Mutations in a minibinder directed against a DUF1203 domain-containing protein

The starting design was a helical minibinder of 94 residues, modelled with its second and fourth helices against the C-terminal region of a DUF1203 domain-containing protein from Arthrodermataceae. All structures and effects described here were computed, and none came from a binding measurement.

Target sequence: MQIIPLPAPVEVNQPSTIRSTITPTFGCAPCRRCLKNAALDEDVLLISYNPFLPENRDTPYSGAGPIFLHANECPWFVDSDDSDLGIPPQFHNRSLTARAYDAGNMMVWSKVVEGAKLMETLEREVFDDLELEVEYVHVHYTGPGCFAFKVIEEDYLMLK

Starting design: SVLGRARALDSADEVKDYFERFAERVVRQARKKGFSPEDVDRLERLADALTARMMGVDPRDLARAKRLFVRLFDETVDLAGYLNRRHEARRAAQ

The predicted pose of the binder on its target:
């Protein structure tokens, strides 16, 4: 399985875009590019973002929601074999909502899962279940419902 | 990665089960991509033969199971990669 940050194009120059500087009382602002919380005194953007654009937009499930980004360019998250539990540590104690979609962009499976169990659950219940025929999974923070990242199966035909 | 996860497993039975699931996923991807029936069958026969070899490992020999996994993984992805390059060449000729 592979984690994909920001699967759709980012547009920051929207009328609804909000700029903020992180203060001690701001709370969590997890950037979707690097998949880390923004630190004290960092500038962030809150933007409207649709993870289905452009190629997956033809579905009633397509829609925009809020995400945080570092205002200044930060490194892209790089998925590695050494990632603890296959997901960044910041997610381990969070409630996540996983939504699996087929090739027609229709939801065929969903589950609320603790972040520490996410990747094991997706492997066992989604990608090992050939009857579901899942193309991709969107992961959201439970409660606020904000998009976090996309998960796909690796292309095993392209390993060599 | 597949090899990274296999290295992290704690029993030979887990390594065997993981190889079987990996091999099934490779064949599933070949069907979905539209490989010819002949090429899917060729990959399936290899996958079944390699899974049978993997299942023959002594369930107490985790180190041997891991070493065999790497070899059988390489054999699987070598054929899958070859068939995929051939598949892509046929599509490009259309």
């Amino acid at each position: 399985m592979q984690i994909i940050p920001l699967p759709a194009p980012v547009e920051v120059n929207q009328p609804s875009t909000i700029r903020s500087t992180i203060t001690p009382t701001f709370g969590c602002a997890p950037c979707r590019r690097c998949l880390k919380n923004a630190a004290l005194d960092e500038d962030v953007l809150l933007i409207s973002y649709n993870p289905f654009l452009p190629e997956n937009r033809d579905t009633p499930y397509s829609g925009a929601g809020p995400i945080f980004l570092h205002a200044n360019e930060c490194p892209w998250f790089v998925d590695s074999d050494d990632s603890d539990l296959g997901i960044p540590p910041q997610f381990h104690n969070r409630s996540l909502t996983a939504r699996a979609y087929d090739a027609g962009n229709m939801m065929v499976w969903s589950k609320v899962v603790e972040g520490a169990k996410l990747m094991e659950t997706l492997e066992r219940e989604v990608f090992d279940d050939l009857e579901l025929e899942v193309e991709y999974v969107h992961v959201h923070y439970t409660g606020p419902g904000c998009f976090a990242f996309k998960v796909i199966e690796e292309d095993y035909l392209m390993l060599k | 990665s597949v090899l990274g996860r296999a290295r992290a497993l704690d029993s030979a039975d887990e390594v065997k089960d993981y190889f079987e699931r990996f091999a099934e996923r490779v064949v599933r991807q070949a069907r979905k991509k539209g490989f010819s029936p002949e090429d899917v069958d060729r990959l399936e026969r290899l996958a079944d033969a390699l899974t049978a070899r993997m299942m023959g490992v002594d369930p107490r020999d985790l180190a041997r199971a891991k070493r065999l996994f790497v070899r059988l993984f390489d054999e699987t992805v070598d054929l899958a990669g070859y068939l995929n390059r051939r598949h892509e060449a046929r599509r490009a000729a259309q």

Binder helix 2 ran past the target's acidic E123, D128, E135 and E153 and lay against its Y156 and L157. Helix 4 met the target's L157, L159 and K160, while the binder's N-terminus and helix 1 reached target D81, E123 and Y156. Each candidate carried one or two binder mutations and was compared with the template, the best design up to that point, which changed only when a candidate improved on it.

R25Y/V77D was predicted to impair binding severely, and the complex could not be modelled reliably. In helix 2, binder R25 had formed salt bridges with target E123 and D128 and a hydrogen bond with Y156. In helix 4, binder V77 had rested against target L159 and K160. Tyrosine cannot replace the positive charge, and aspartate puts a charge beside a leucine, so either mutation could have been responsible.

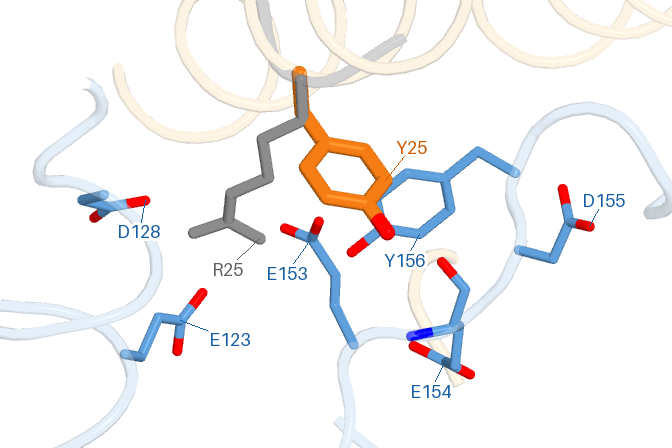
R25Y near target E123, D128 and Y156, with the variant laid onto the template's pose, the old side chain in gray, the new one in orange and target residues in blue. Each close-up shows one of several predicted models, with close polar atoms joined by dashes; the description keeps to bonds found in a majority of the models.

R28K left predicted binding essentially unchanged and was not kept. The helix 2 arginine had touched target L130 and paired with E153. Lysine retained the L130 contact and hydrogen-bonded to the backbone of target D129 and L132, which may have offset the lost salt bridge.

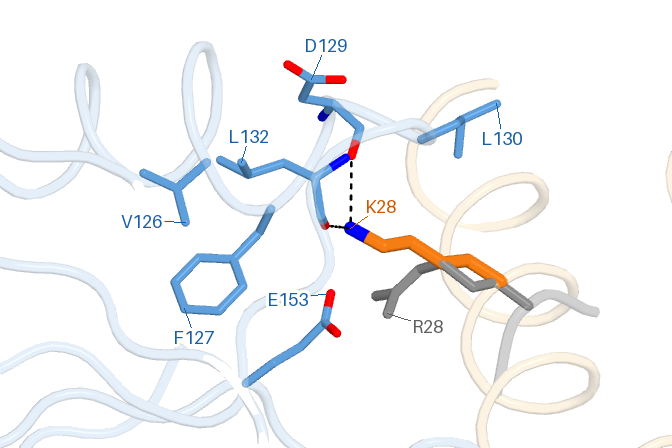
R28K with target D129, L130, L132 and E153.

R25S was predicted to impair binding. Serine still touched target Y156, but the hydrogen bond to it and the salt bridges with E123 and D128 were gone. Both replacements at binder position 25 had removed the positive charge, suggesting that this acidic patch favored a long, basic side chain.

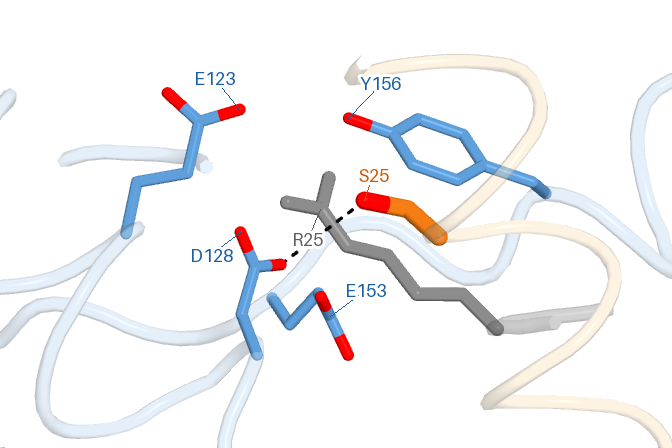
R25S with target E123, D128, E153 and Y156.

For S1L/V2I, the prediction was weaker binding. At the binder's N-terminus, leucine exchanged the serine's hydrogen bond with target D81 for contacts with D79, S80 and E154, while I2 lay against target Y156 as valine had. Elsewhere, binder Q29 gained contact with target D155, and binder R85 lost its hydrogen bond to the target's K160 backbone. The effect could not be assigned to either mutation.

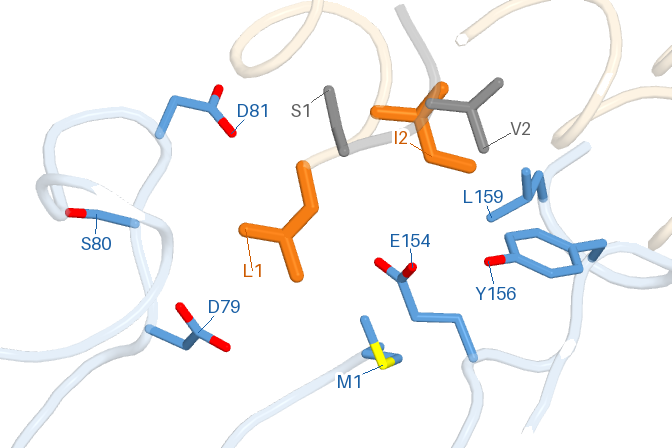
S1L/V2I with target D79, S80, D81, E154 and Y156.

D78S/A80L, both in helix 4, was predicted to impair binding greatly and gave no dependable model of the complex. Serine could not maintain the salt bridge between binder D78 and target K160. Binder A80 had only grazed target L157, and leucine added bulk there. Lost charge pairing and crowding were both possible causes.

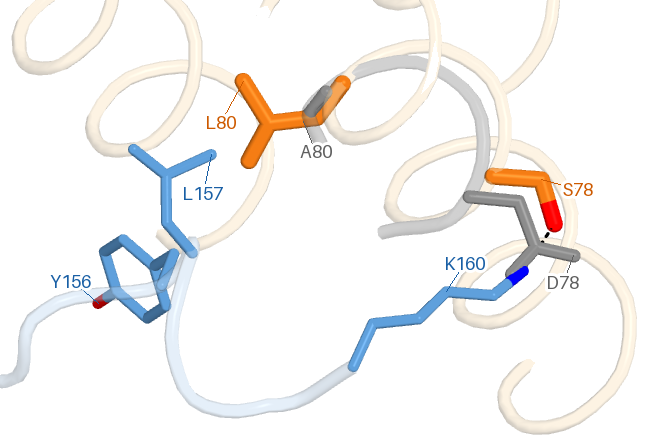
D78S/A80L with target Y156, L157 and K160.

A80Q alone also caused a large predicted loss of binding, with the binder's placement left uncertain. The alanine's marginal contact with target L157 hardly accounted for this. Since both leucine and glutamine had appeared in severely impaired candidates, binder position 80 probably lacked room for a larger side chain.

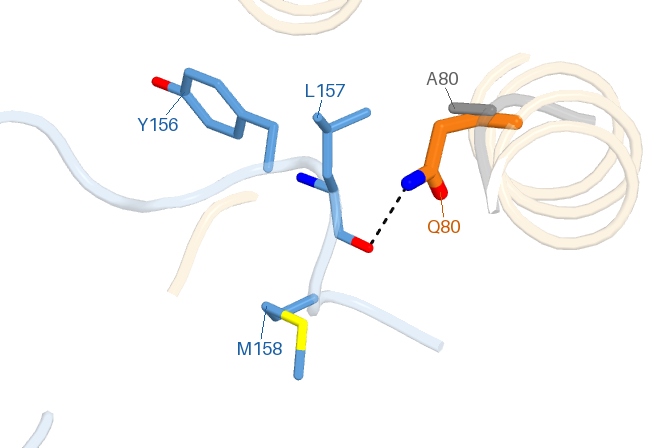
A80Q with target Y156, L157 and M158.

S1A made no appreciable difference to predicted binding, and the template stood. Alanine gave up the hydrogen bond to target D81 and only brushed M1, D81 and E154. That bond therefore seemed dispensable, and its loss was unlikely to explain the S1L/V2I result by itself.

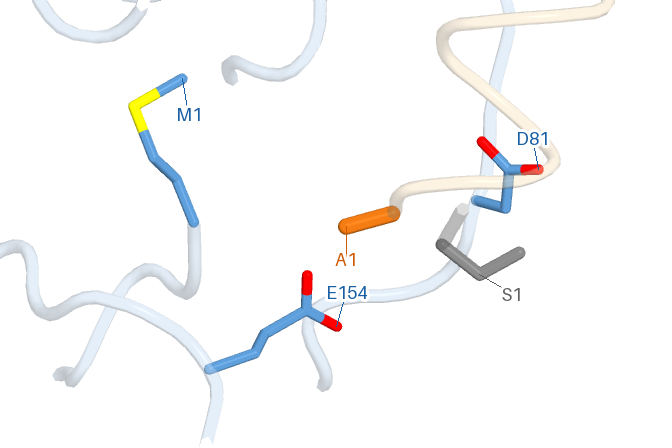
S1A with target M1, D81 and E154.

Q29L was predicted to impair binding sharply, leaving no trustworthy arrangement of the two chains. From helix 2, the glutamine had hydrogen-bonded to target E153 and the backbone of E154 and Y156, while lying against Y156 and L157. Leucine has no polar group to offer these partners, which probably explained the loss.

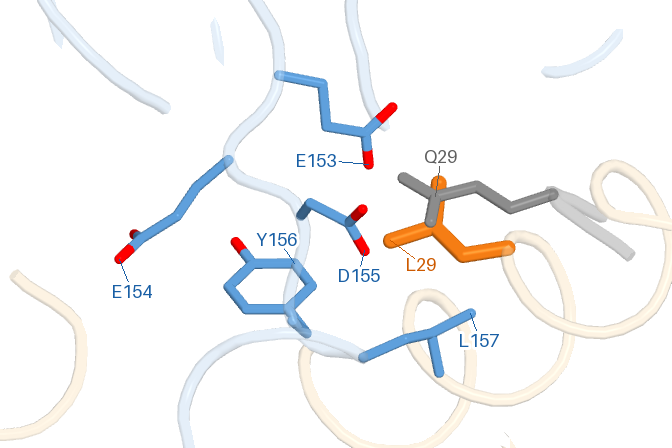
Q29L with target E153, E154, Y156 and L157.

With L50A, predicted binding stayed about level, so the mutation was not adopted. Neither side chain at this helix 3 position made lasting contact with the target. The salt bridge between binder R5 and target E123 disappeared without evident cost.

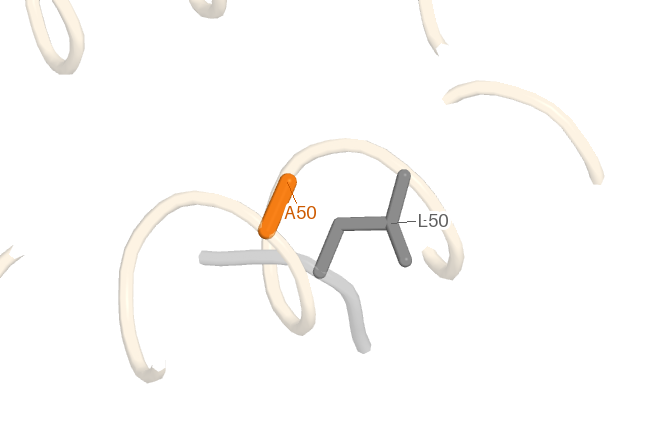
L50A, with no target residue close enough to be drawn.

K32E was predicted to impair binding. The helix 2 lysine had paired with target E135, whereas glutamate found no stable partner. Reversing the charge removed an attraction and probably added repulsion from this acidic surface.

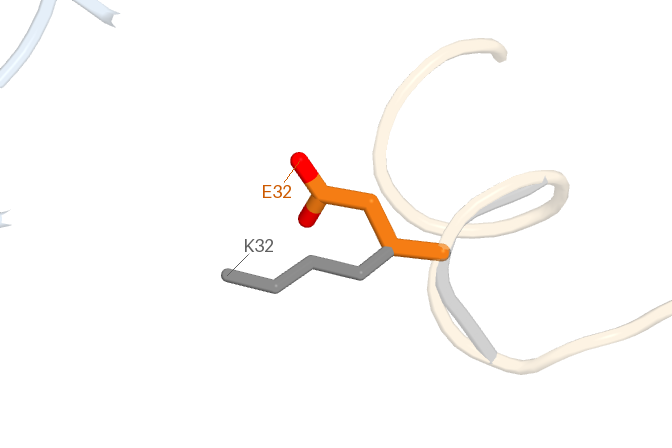
K32E with the old binder laid onto the new pose and no target residue close enough to be drawn.

Weaker binding was predicted for Q29R. Arginine formed a salt bridge with target D155 and still touched L157, but made none of the glutamine's hydrogen bonds. Binder F22 gained contact with target L159, while the binder's V2 lost target Y156 and its R85 lost the K160 backbone. A new charge pair apparently could not replace the amide's bonds, consistent with the Q29L result.

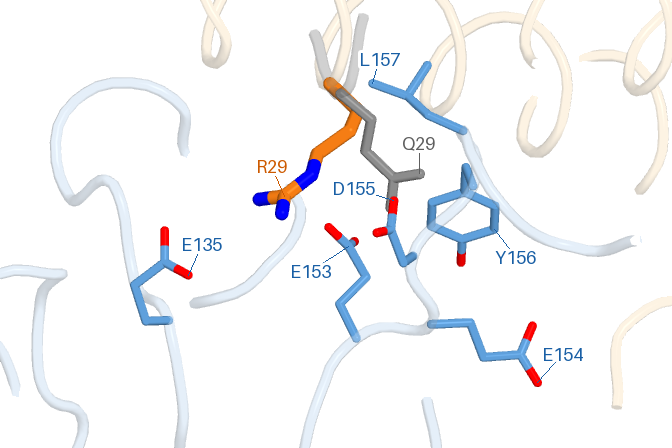
Q29R with target E153, E154, D155, Y156 and L157.

R5N/Q29K was predicted to impair binding as well. In helix 1, asparagine lost the arginine's salt bridge with target E123, and K29 retained only the contact with target L157. The shifts at binder F22, V2 and R85 matched those seen with Q29R. This resemblance pointed toward position 29, although the two mutations were not separated.

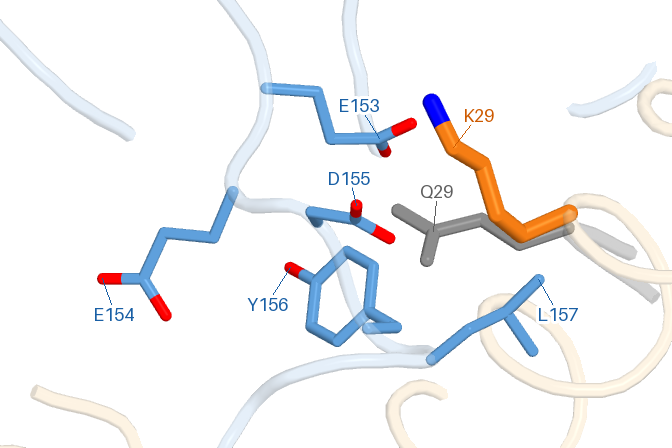
Q29K with target E153, E154, Y156 and L157.

V26I was predicted to improve binding and became the template. Both side chains at this helix 2 position lay against target Y156, and the extra carbon of isoleucine may have fitted the aromatic ring more closely. No new partner appeared, and binder R21 lost its salt bridge with target D128, so the contacts alone did not explain the gain.

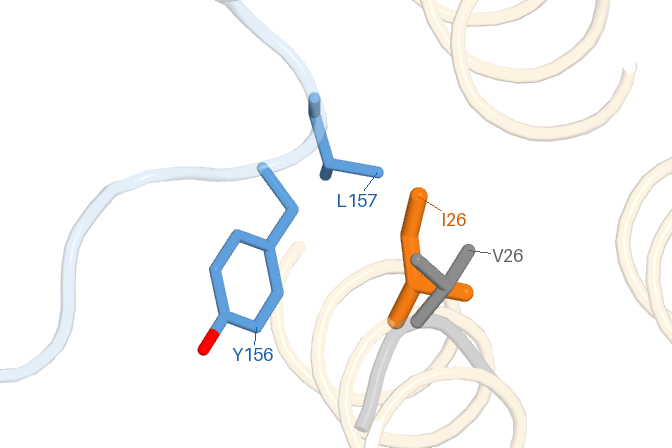
V26I with target Y156 and L157.

On the new template, F22Y/K33R was predicted to impair binding. Both helix 2 positions kept their partners, Y22 against target Y156 and R33 against L157, and the arginine added a salt bridge with D155. Binder Q29 also touched target D155, but binder R85 again lost the K160 backbone. That loss, or an added hydroxyl in a nonpolar contact, may have outweighed the new interactions; neither mutation was tested alone.

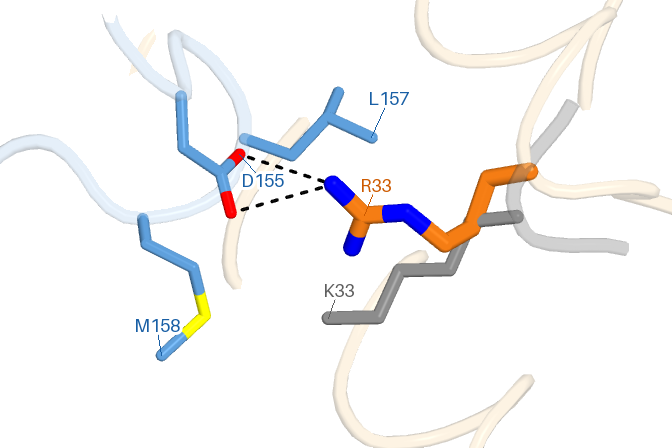
K33R with target D155, L157 and M158.

E24K was predicted to improve binding and was carried forward with V26I. The helix 2 glutamate had made only glancing contact with target L130, whereas lysine lay against it. Binder R21 regained its salt bridge with target D128, and binder R28 hydrogen-bonded to the target's F127 backbone. Lysine's hydrocarbon stem plausibly suited the leucine, and its charge the acidic surroundings.

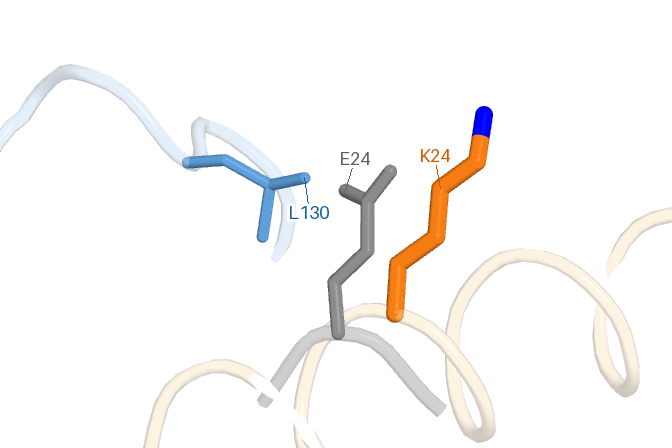
E24K with target L130.

Stronger binding was predicted for R5Y/K32R, and both mutations entered the template. In helix 1, tyrosine exchanged the salt bridge with target E123 for broader contact with E120, E123 and R124. R32 stayed positive and paired with target E133 instead of E135. Binder Y18 came to lie against target E123 and D128, hydrogen-bonding to E123. Binder S1 lost its bond to target D81, and binder R28 lost its F127 backbone bond and its packing against L130. Wider coverage of the target helix may have helped, but neither mutation could be credited alone.

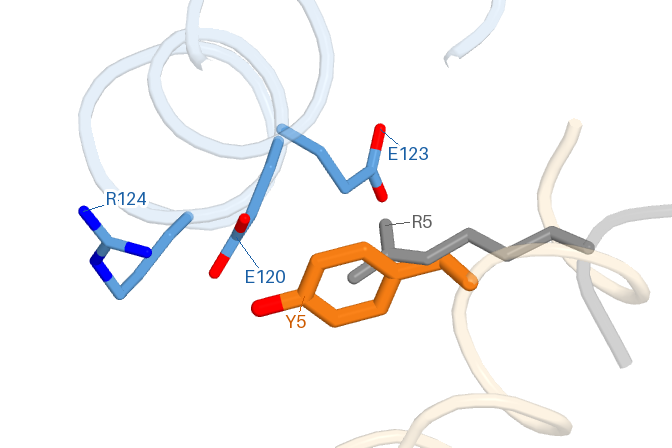
R5Y with target E120, E123 and R124.

V70L had no clear effect on predicted binding and was not retained. Neither valine nor leucine at this helix 4 position engaged the target consistently, in keeping with the neutral result.

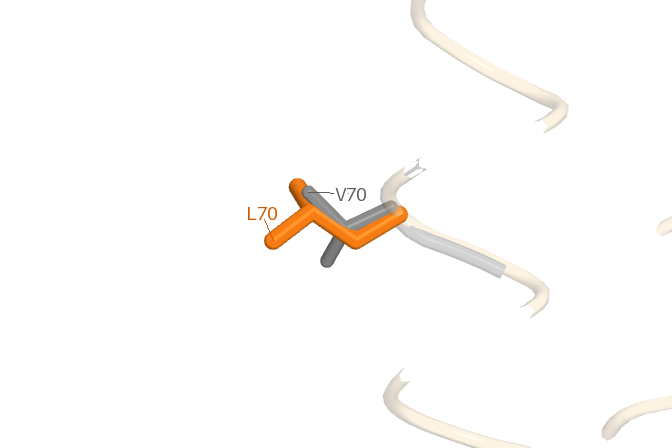
V70L, with no target residue close enough to be drawn.

The best design overall carried R5Y/E24K/V26I/K32R. It was predicted to bind far better than the starting design, and its interface was modelled with confidence.

Final design: SVLGYARALDSADEVKDYFERFAKRIVRQARRKGFSPEDVDRLERLADALTARMMGVDPRDLARAKRLFVRLFDETVDLAGYLNRRHEARRAAQ

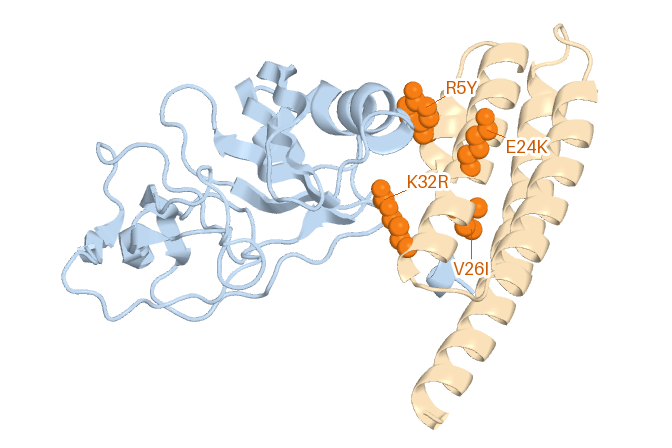
The whole final complex, with the target in pale blue, the binder in pale orange and the side chains that differ from the start as orange spheres.

Taken together, the predictions favored a basic helix 2 facing the target's acidic residues. The best support was for arginine at binder position 25, which finally paired with target E123, D128 and E153, and for a positive charge at 32, within reach of E133 or E135. Lysine was preferred to glutamate at 24, beside target L130, while 28 accepted lysine or arginine. Position 29 favored glutamine, whose amide bonded to the target backbone at E154 and Y156.

The predictions also favored nonpolar cover for target Y156, L157 and L159. Isoleucine was preferred to valine at binder position 26, and binder V2, F22, F35, F73 and V77 contributed further contacts, although none was varied alone. Binder Y5 and Y18 covered the region around target E123, and binder D74, D78 and R85 held target K160, with their individual contributions likewise unresolved. The changes to avoid, on these predictions, were removing the charge at 25, reversing it at 32, replacing the glutamine at 29 even with a basic residue, and enlarging the alanine at 80.